The target is a DUF2059 domain-containing protein from Lysobacter capsici.

Target sequence: MKRPIAGLLFCFGLLAGCHRQSSATAEDLVEISELVALSKLGLPLTVFPRADDRASKEYRDFLGCIDSHDGAELRKTFAAAFRQHMSEREIDDAVMFYRSEAGRRLTQSELAHSRFMVGLSTQEPSSLSENDEREIKVFESTAAGRKARIDGTYADPEMVRKISDQAMKMVEQCARKIKQR

Starting binder sequence: MKKKKRYYRRLLEIIYIFVHNIYRKIEKGEENDNLLETMLLIFEEIIEFYADDDPDEEKEKNKEIIRYRRDDGSPRELAEALLAYIKKLIKA

Co-folded model of the target and the binder:
């Protein structure tokens, strides 16, 4: 007995296998991409731009204060920027990339190289594999990858101002604490 | 170039945002004896890390150009040139 419906049920099974997961949020993208952690590593350069300062106690204390800061308002401001400039699908695609092994290794490598630059590490990190490099290039060529870049998402001058204002509040608070001792 | 530029790209974009705050203060005429020098020093450090695989001669030339401060430029014009150059590095 032939049942042509069995072929249709198999096709529907494949379509059902494309069941949509819960949408990721802009906040998820900020968190998984470690954008606040990267920002905290860049902030000390606005106060201690000289490499010679990296051995000082003041520099170390400032880094510790910045590192311990909540960063909640900066996180919210970055998320608002993503939400304004990316579709929900683009946010989902970007989160999926940063959750992948290539995305995770990229983010870890960016953090490690940033720590080396600011004097928190004495050894330069190794390069990513060629397979990771290829996956990253594919992502960077997508709408999600282009828009997840700060240059693409944060071209809005008002958003740049809001992000920098939140970041400079951290800087001022920590500079005041170091001065008070 | 696949070496260090990839690993510093997002950090450089973040630094651009923070340096843009310094630029806006200079643009509005807010005086801070360190603002422009801070931008110049940040950019000198970026060249060391972001353009590491460039020839040493090219890196030193870029540093000299940045620290020279354009003879005909105001602090605002020099700051604009620095921001434009950071933007160029991000796009490369």
């Amino acid at each position: 007995m032939k049942r042509p419906i069995a072929g249709l049920l198999f096709c529907f099974g494949l379509l059902a296998g494309c069941h949509r997961q819960s949408s990721a949020t802009a906040e998820d993208l900020v968190e998984i991409s470690e954008l606040v952690a990267l920002s905290k590593l860049g902030l000390p350069l606005t106060v201690f731009p000289r490499a010679d300062d990296r051995a000082s106690k003041e520099y170390r204390d400032f880094l510790g204060c910045i590192d311990s800061h909540d960063g909640a308002e900066l996180r919210k401001t970055f998320a608002a920027a993503f939400r304004q400039h990316m579709s929900e699908r683009e946010i989902d695609d970007a989160v999926m990339f940063y959750r992948s092994e290539a995305g995770r290794r990229l983010t870890q490598s960016e953090l490690a190289h940033s720590r080396f630059m600011v004097g928190l590490s004495t050894q330069e990190p190794s390069s990513l594999s060629e397979n990771d490099e290829r996956e990253i290039k594919v992502f960077e060529s997508t709408a999600a990858g282009r828009k997840a870049r700060i240059d693409g998402t944060y071209a809005d001058p008002e958003m740049v101002r809001k992000i920098s204002d939140q970041a400079m509040k951290m800087v001022e608070q920590c500079a005041r604490k170091i001065k008070q001792r | 170039m696949k070496k260090k530029k990839r690993y510093y790209r997002r950090l450089l974009e973040i630094i651009y945002i923070f340096v843009h705050n310094i630029y806006r203060k200079i643009e509005k005429g807010e005086e801070n004896d360190n603002l422009l020098e801070t931008m110049l020093l940040i950019f000198e450090e970026i060249i060391e890390f972001y353009a590491d695989d460039d020839p040493d001669e090219e890196k030193e030339k870029n540093k000299e150009i940045i620290r020279y401060r354009r003879d005909d430029g105001s602090p605002r014009e020099l700051a604009e040139a620095l921001l434009a150059y950071i933007k160029k590095l991000i796009k490369a």

All structures and binding changes described here are computed predictions, not laboratory measurements.

The first trial makes the swap N21L in the binder's first helix, which is predicted to harm binding. Leucine keeps the asparagine's contact with target S164 and adds M168, but binder R10 loses its salt bridge to target E110 and its hydrogen bonds to S33. Those distant losses may outweigh the added hydrophobic contact. The starting design remains the incumbent.

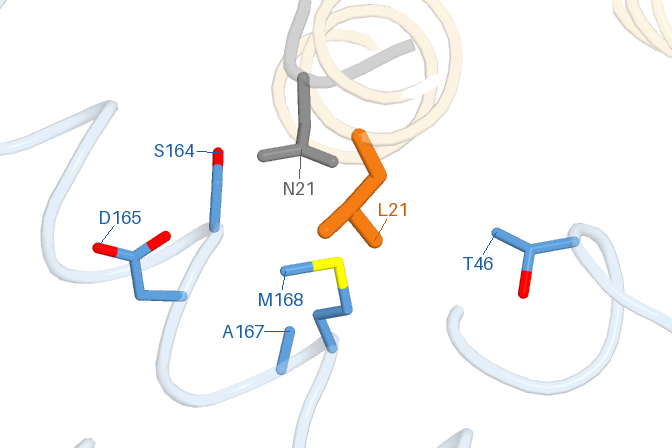
N21L near target S164 and M168, with the old side chain gray, the new one orange and target residues blue. Only one of the repeated predictions is pictured each time, with dashes for its possible hydrogen bonds; the text counts only contacts that most of the models share.

After I14D, N21P and E45D together, predicted binding is far worse than the incumbent's. The binder cannot be placed reliably, so only the old contacts offer clues. I14 lay against target L35, L38, S39 and I150, a largely hydrophobic surface ill suited to a charge. Proline could also distort the first helix, and the shorter acid at position 45 might miss target R54.

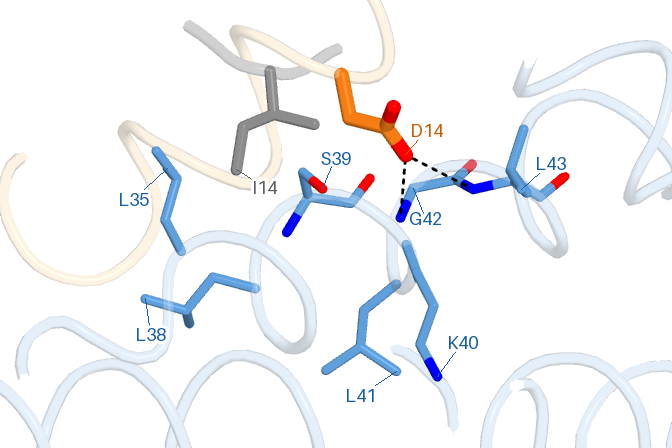
I14D with target L35, L38 and S39.

Given R6G, E13A and L41F, the binder is expected to bind about as strongly, and the incumbent stands. Glycine forfeits salt bridges to target E133 and E140, while alanine trades one to R149 for contact with Y154. In a shifted pose, binder position 41 on the second helix leaves target P49 and R50 for L45 and M117. New hydrophobic contacts may offset the lost charge pairs.

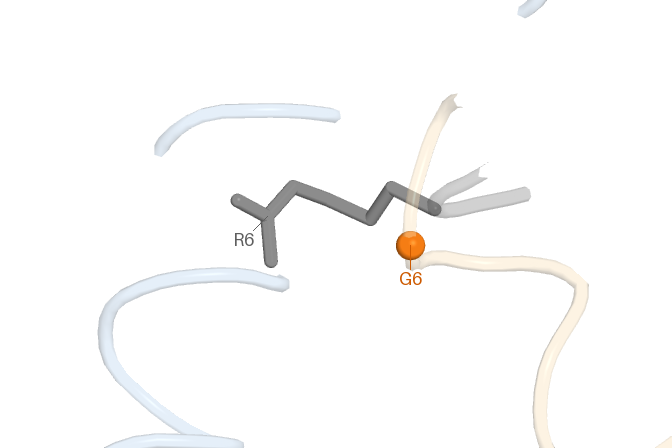
R6G, with the old binder overlaid on the new pose and no target residue near enough to draw.

For the variant with Y8Q, E13Y and I14Y, binding probably deteriorates sharply. No dependable complex emerges. Binder Y8 had rested against target H113 and M117, and E13 had paired with R149. Tyrosine may be too bulky for the space I14 filled beside target L35 and L38, though the three swaps cannot be judged separately.

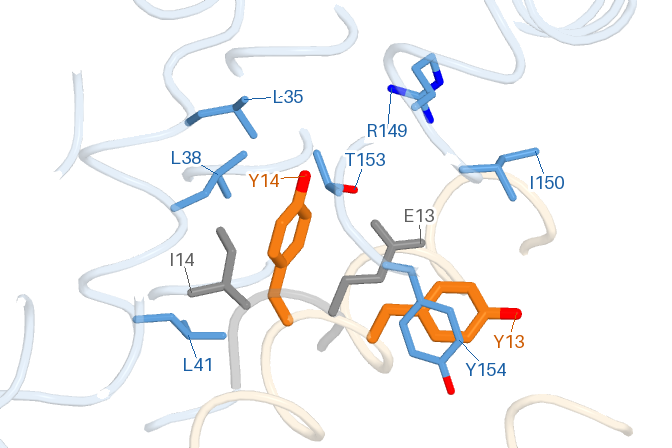
E13Y and I14Y among target L35, L38, R149 and I150.

With F18V, N21M and E45S, the modelled binder holds the target less firmly. Binder F18 spanned target S39, G42, L43, T46 and A167, whereas valine reaches only T46. Serine drops the salt bridge to target R54. Methionine extends to target T46, A167 and M168, but apparently does not make up for these losses.

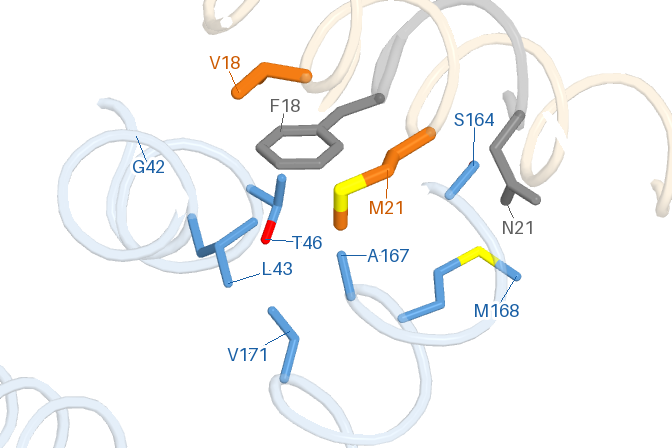
F18V and N21M near target G42, L43, T46 and M168.

In terms of predicted binding, the combination of Y7I, R10N and L11F is an improvement and becomes the incumbent. Where leucine met only target S114, phenylalanine also covers H113 and M117, and its backbone hydrogen-bonds to E110. N10 gives up the arginine's salt bridge but keeps a backbone hydrogen bond to target E110 and touches L35. I7 loses the tyrosine's contacts around target H113 and L128, retaining only a faint one with R149.

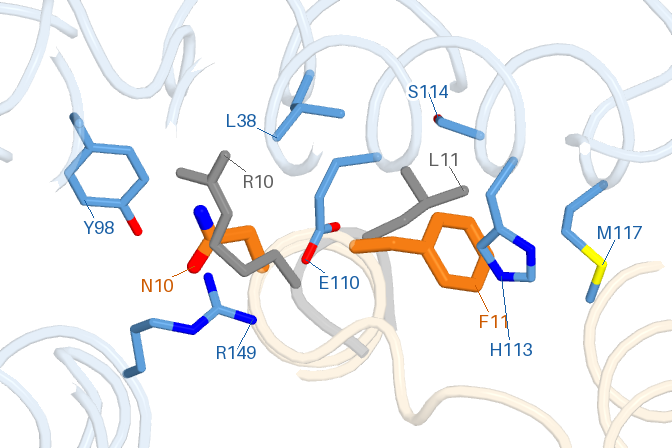
R10N and L11F beside target Y98, E110, H113, S114 and M117.

The next trial makes the reverse swap F11L, which is computed to be detrimental. Position 11 again touches only target S114, losing H113, M117 and the backbone bond to E110. Because this swap stands alone, it shows that the phenylalanine contributes in this design, probably by covering more of the target helix. F11 stays.

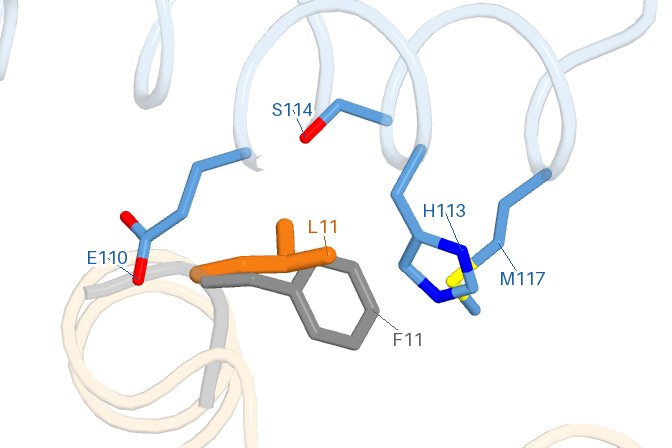
F11L facing target E110, H113, S114 and M117.

Following R6Q, L35K and L41I, modelled binding falls far below the incumbent's. Glutamine loses the salt bridge to target E133, lysine abandons target T46, and isoleucine moves from target L45 to P49 and R50. Binder N10 also loses contacts. Since an earlier variant tolerated glycine at position 6, the missing arginine may not be the whole explanation.

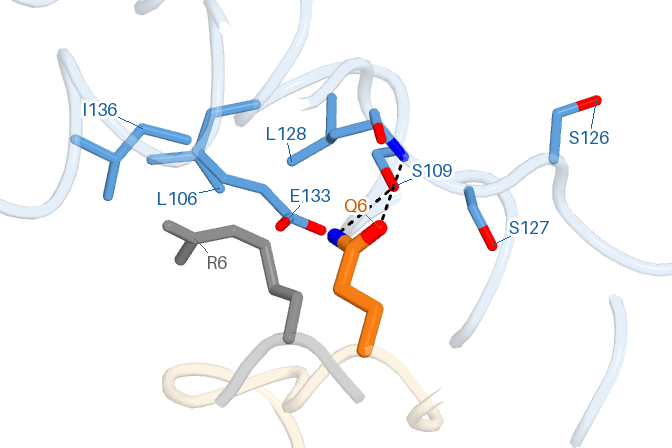
R6Q near target L106, L128 and E133.

If the incumbent receives Y8F, E13D and K91Q, it is expected to bind much less strongly. The prediction settles on no trustworthy arrangement. Phenylalanine lacks the hydroxyl with which binder Y8 could bond to target S109, and aspartate is shorter than the glutamate that bonded to target T153. K91 only grazed the target. These modest changes do not readily account for so large a drop.

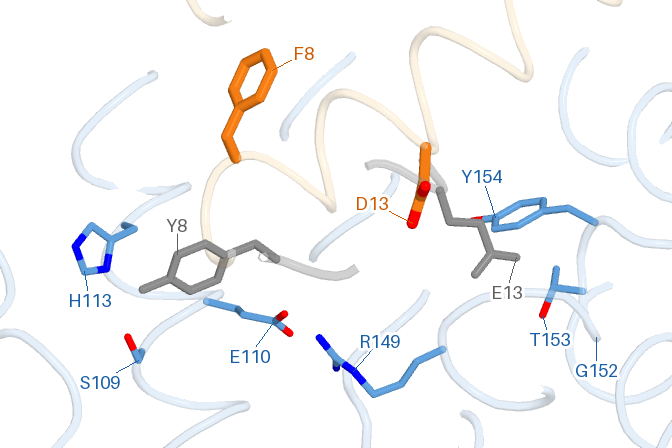
E13D and Y8F with target S109, H113, T153 and Y154.

For the Y50I variant, altered on the second helix, binding probably improves, and it becomes the incumbent. The tyrosine touched and hydrogen-bonded to target H113, yet isoleucine makes no lasting contact. The pose shifts, and binder R6 regains its salt bridge to target E140. The benefit thus seems indirect: removing the ring may let the first helix settle differently.

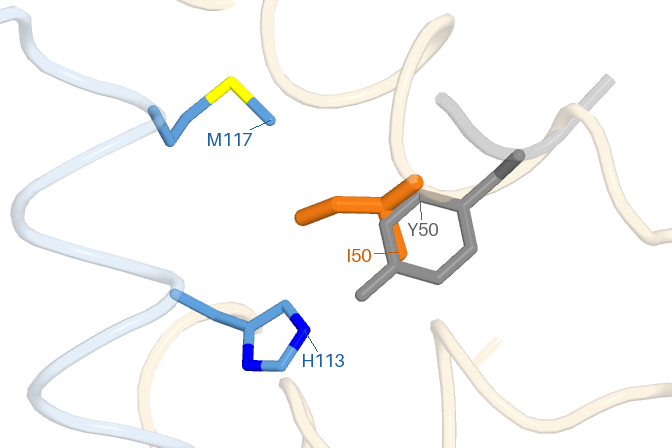
Y50I near target H113 and M117.

With L35R, the binder is predicted to hold the target about as firmly, so the swap is not kept. The leucine had no consistent partner in this pose, while arginine hydrogen-bonds to the backbone of target T46. Binder R9 and E13 meanwhile lose bonds to the backbone of target R149 and G152, perhaps cancelling that gain.

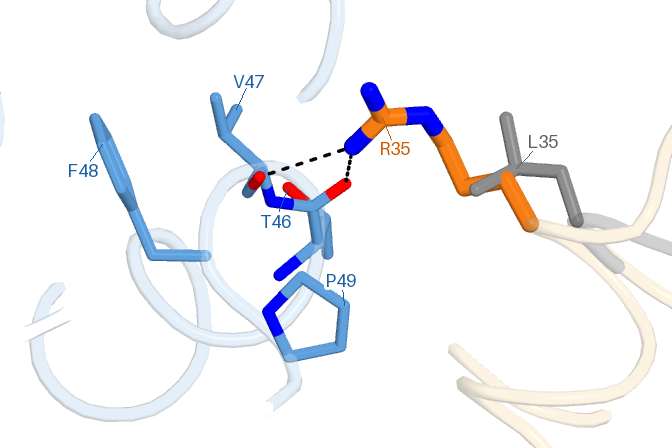
L35R beside target T46 and P49.

The set R9P, I17M and F18Y is a large step backward in computed binding. Proline removes binder R9's salt bridge to target E140 and its hydrogen bonds to E110 and R149, and the pose shifts. M17 and Y18 keep their predecessors' neighbours and add target F78 and A167, respectively. Proline, which tends to disrupt helices, is the likeliest cause, though it is not tested alone.

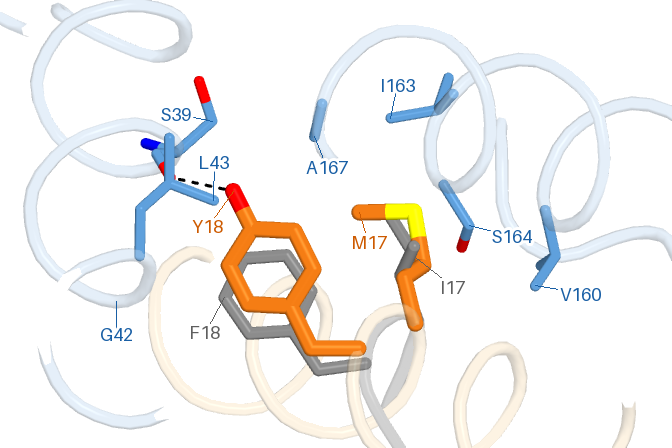
F18Y and I17M among target S39, L43, V160 and I163.

Together, Y8L, E13H and I42A are predicted to benefit binding, and all three pass into the incumbent. Leucine loses a hydrogen bond to target H113 but still touches it and M117, and adds E110. Histidine stays against target G152 and Y154, replacing the glutamate's hydrogen bonds with one to the backbone of R149. Alanine keeps target P49 and releases L45. Binder R9 gains contact with target I150. A better overall fit is plausible, but no single swap can be credited.

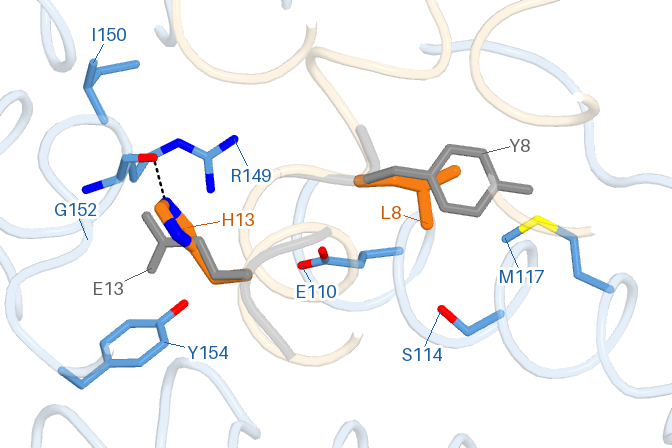
E13H and Y8L with target E110, M117, R149 and Y154.

After F49K, predicted binding is on par with that of the incumbent, which is retained. The phenylalanine on the second helix touched target F116, M117 and E124, and lysine keeps only M117. Binder K4 gains a salt bridge to target E124, which may compensate, so this ring appears dispensable.

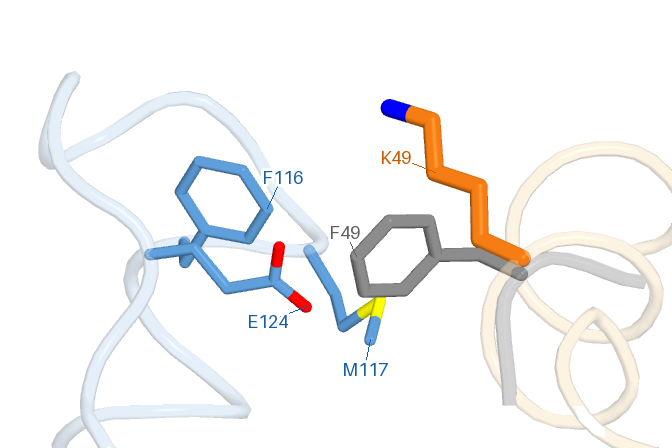
F49K near target F116, M117 and E124.

With F18Y, T38D and M39I introduced, the binder is expected to bind about as strongly, and the incumbent is unchanged. Tyrosine preserves the phenylalanine's contacts and hydrogen-bonds to the backbone of target S39. D38 adds a salt bridge to target R50, and I39 reaches P49 as well as T46. The new polar bonds may only repay the cost of shedding water. This result also suggests that F18Y was not the main cause of the earlier drop.

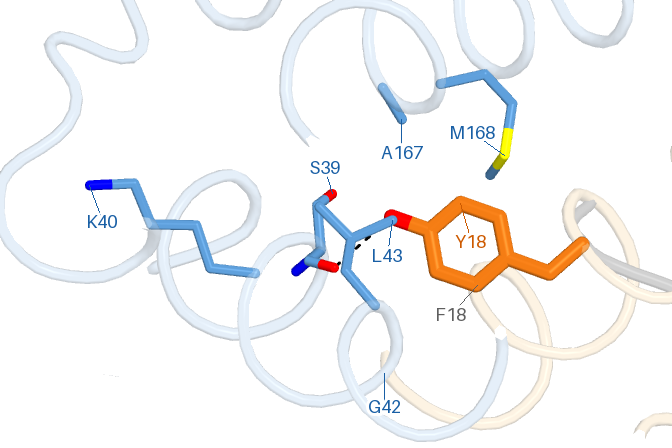
F18Y among target S39, G42, L43, A167 and M168.

The best design overall therefore carries Y7I, Y8L, R10N, L11F, E13H, I42A and Y50I. Its modelled interface is confident, and it is predicted to bind far better than the starting design.

Final binder sequence: MKKKKRILRNFLHIIYIFVHNIYRKIEKGEENDNLLETMLLAFEEIIEFIADDDPDEEKEKNKEIIRYRRDDGSPRELAEALLAYIKKLIKA

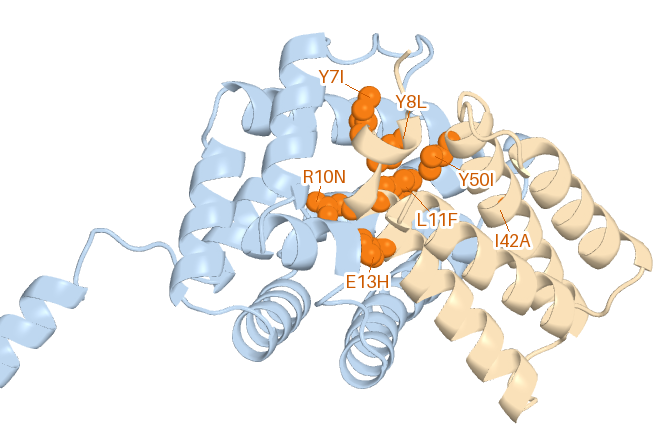
The final complex, with the target pale blue, the binder pale orange and side chains that differ from the start as orange spheres.

The predictions favor a binder whose first helix presents a hydrophobic face to this target. The clearest preference is for phenylalanine over leucine at binder position 11, against target L38, G42, S114 and M117. Evidence from combined swaps supports keeping I14 against target L38, S39 and F78, and an aromatic ring at position 18 against L43, A167 and M168. Binder I7, L8 and I17 extend this face. Polar residues border it: binder R6 and R9 pair with target E133 and E140, N10 bonds to Y98 and Y154, and H13 bonds to the backbone of R149. On the second helix, the predictions prefer isoleucine to tyrosine at position 50, ultimately beside target M117, while positions 35 and 49 can accept a charge.

The predictions discourage leucine in place of binder N21 and, less certainly because these swaps came in groups, proline within the first helix, a charged or bulky residue at position 14, and a small one at position 18. Extra polar bonds from the second helix to target T46 or R50 bring no evident gain in predicted binding.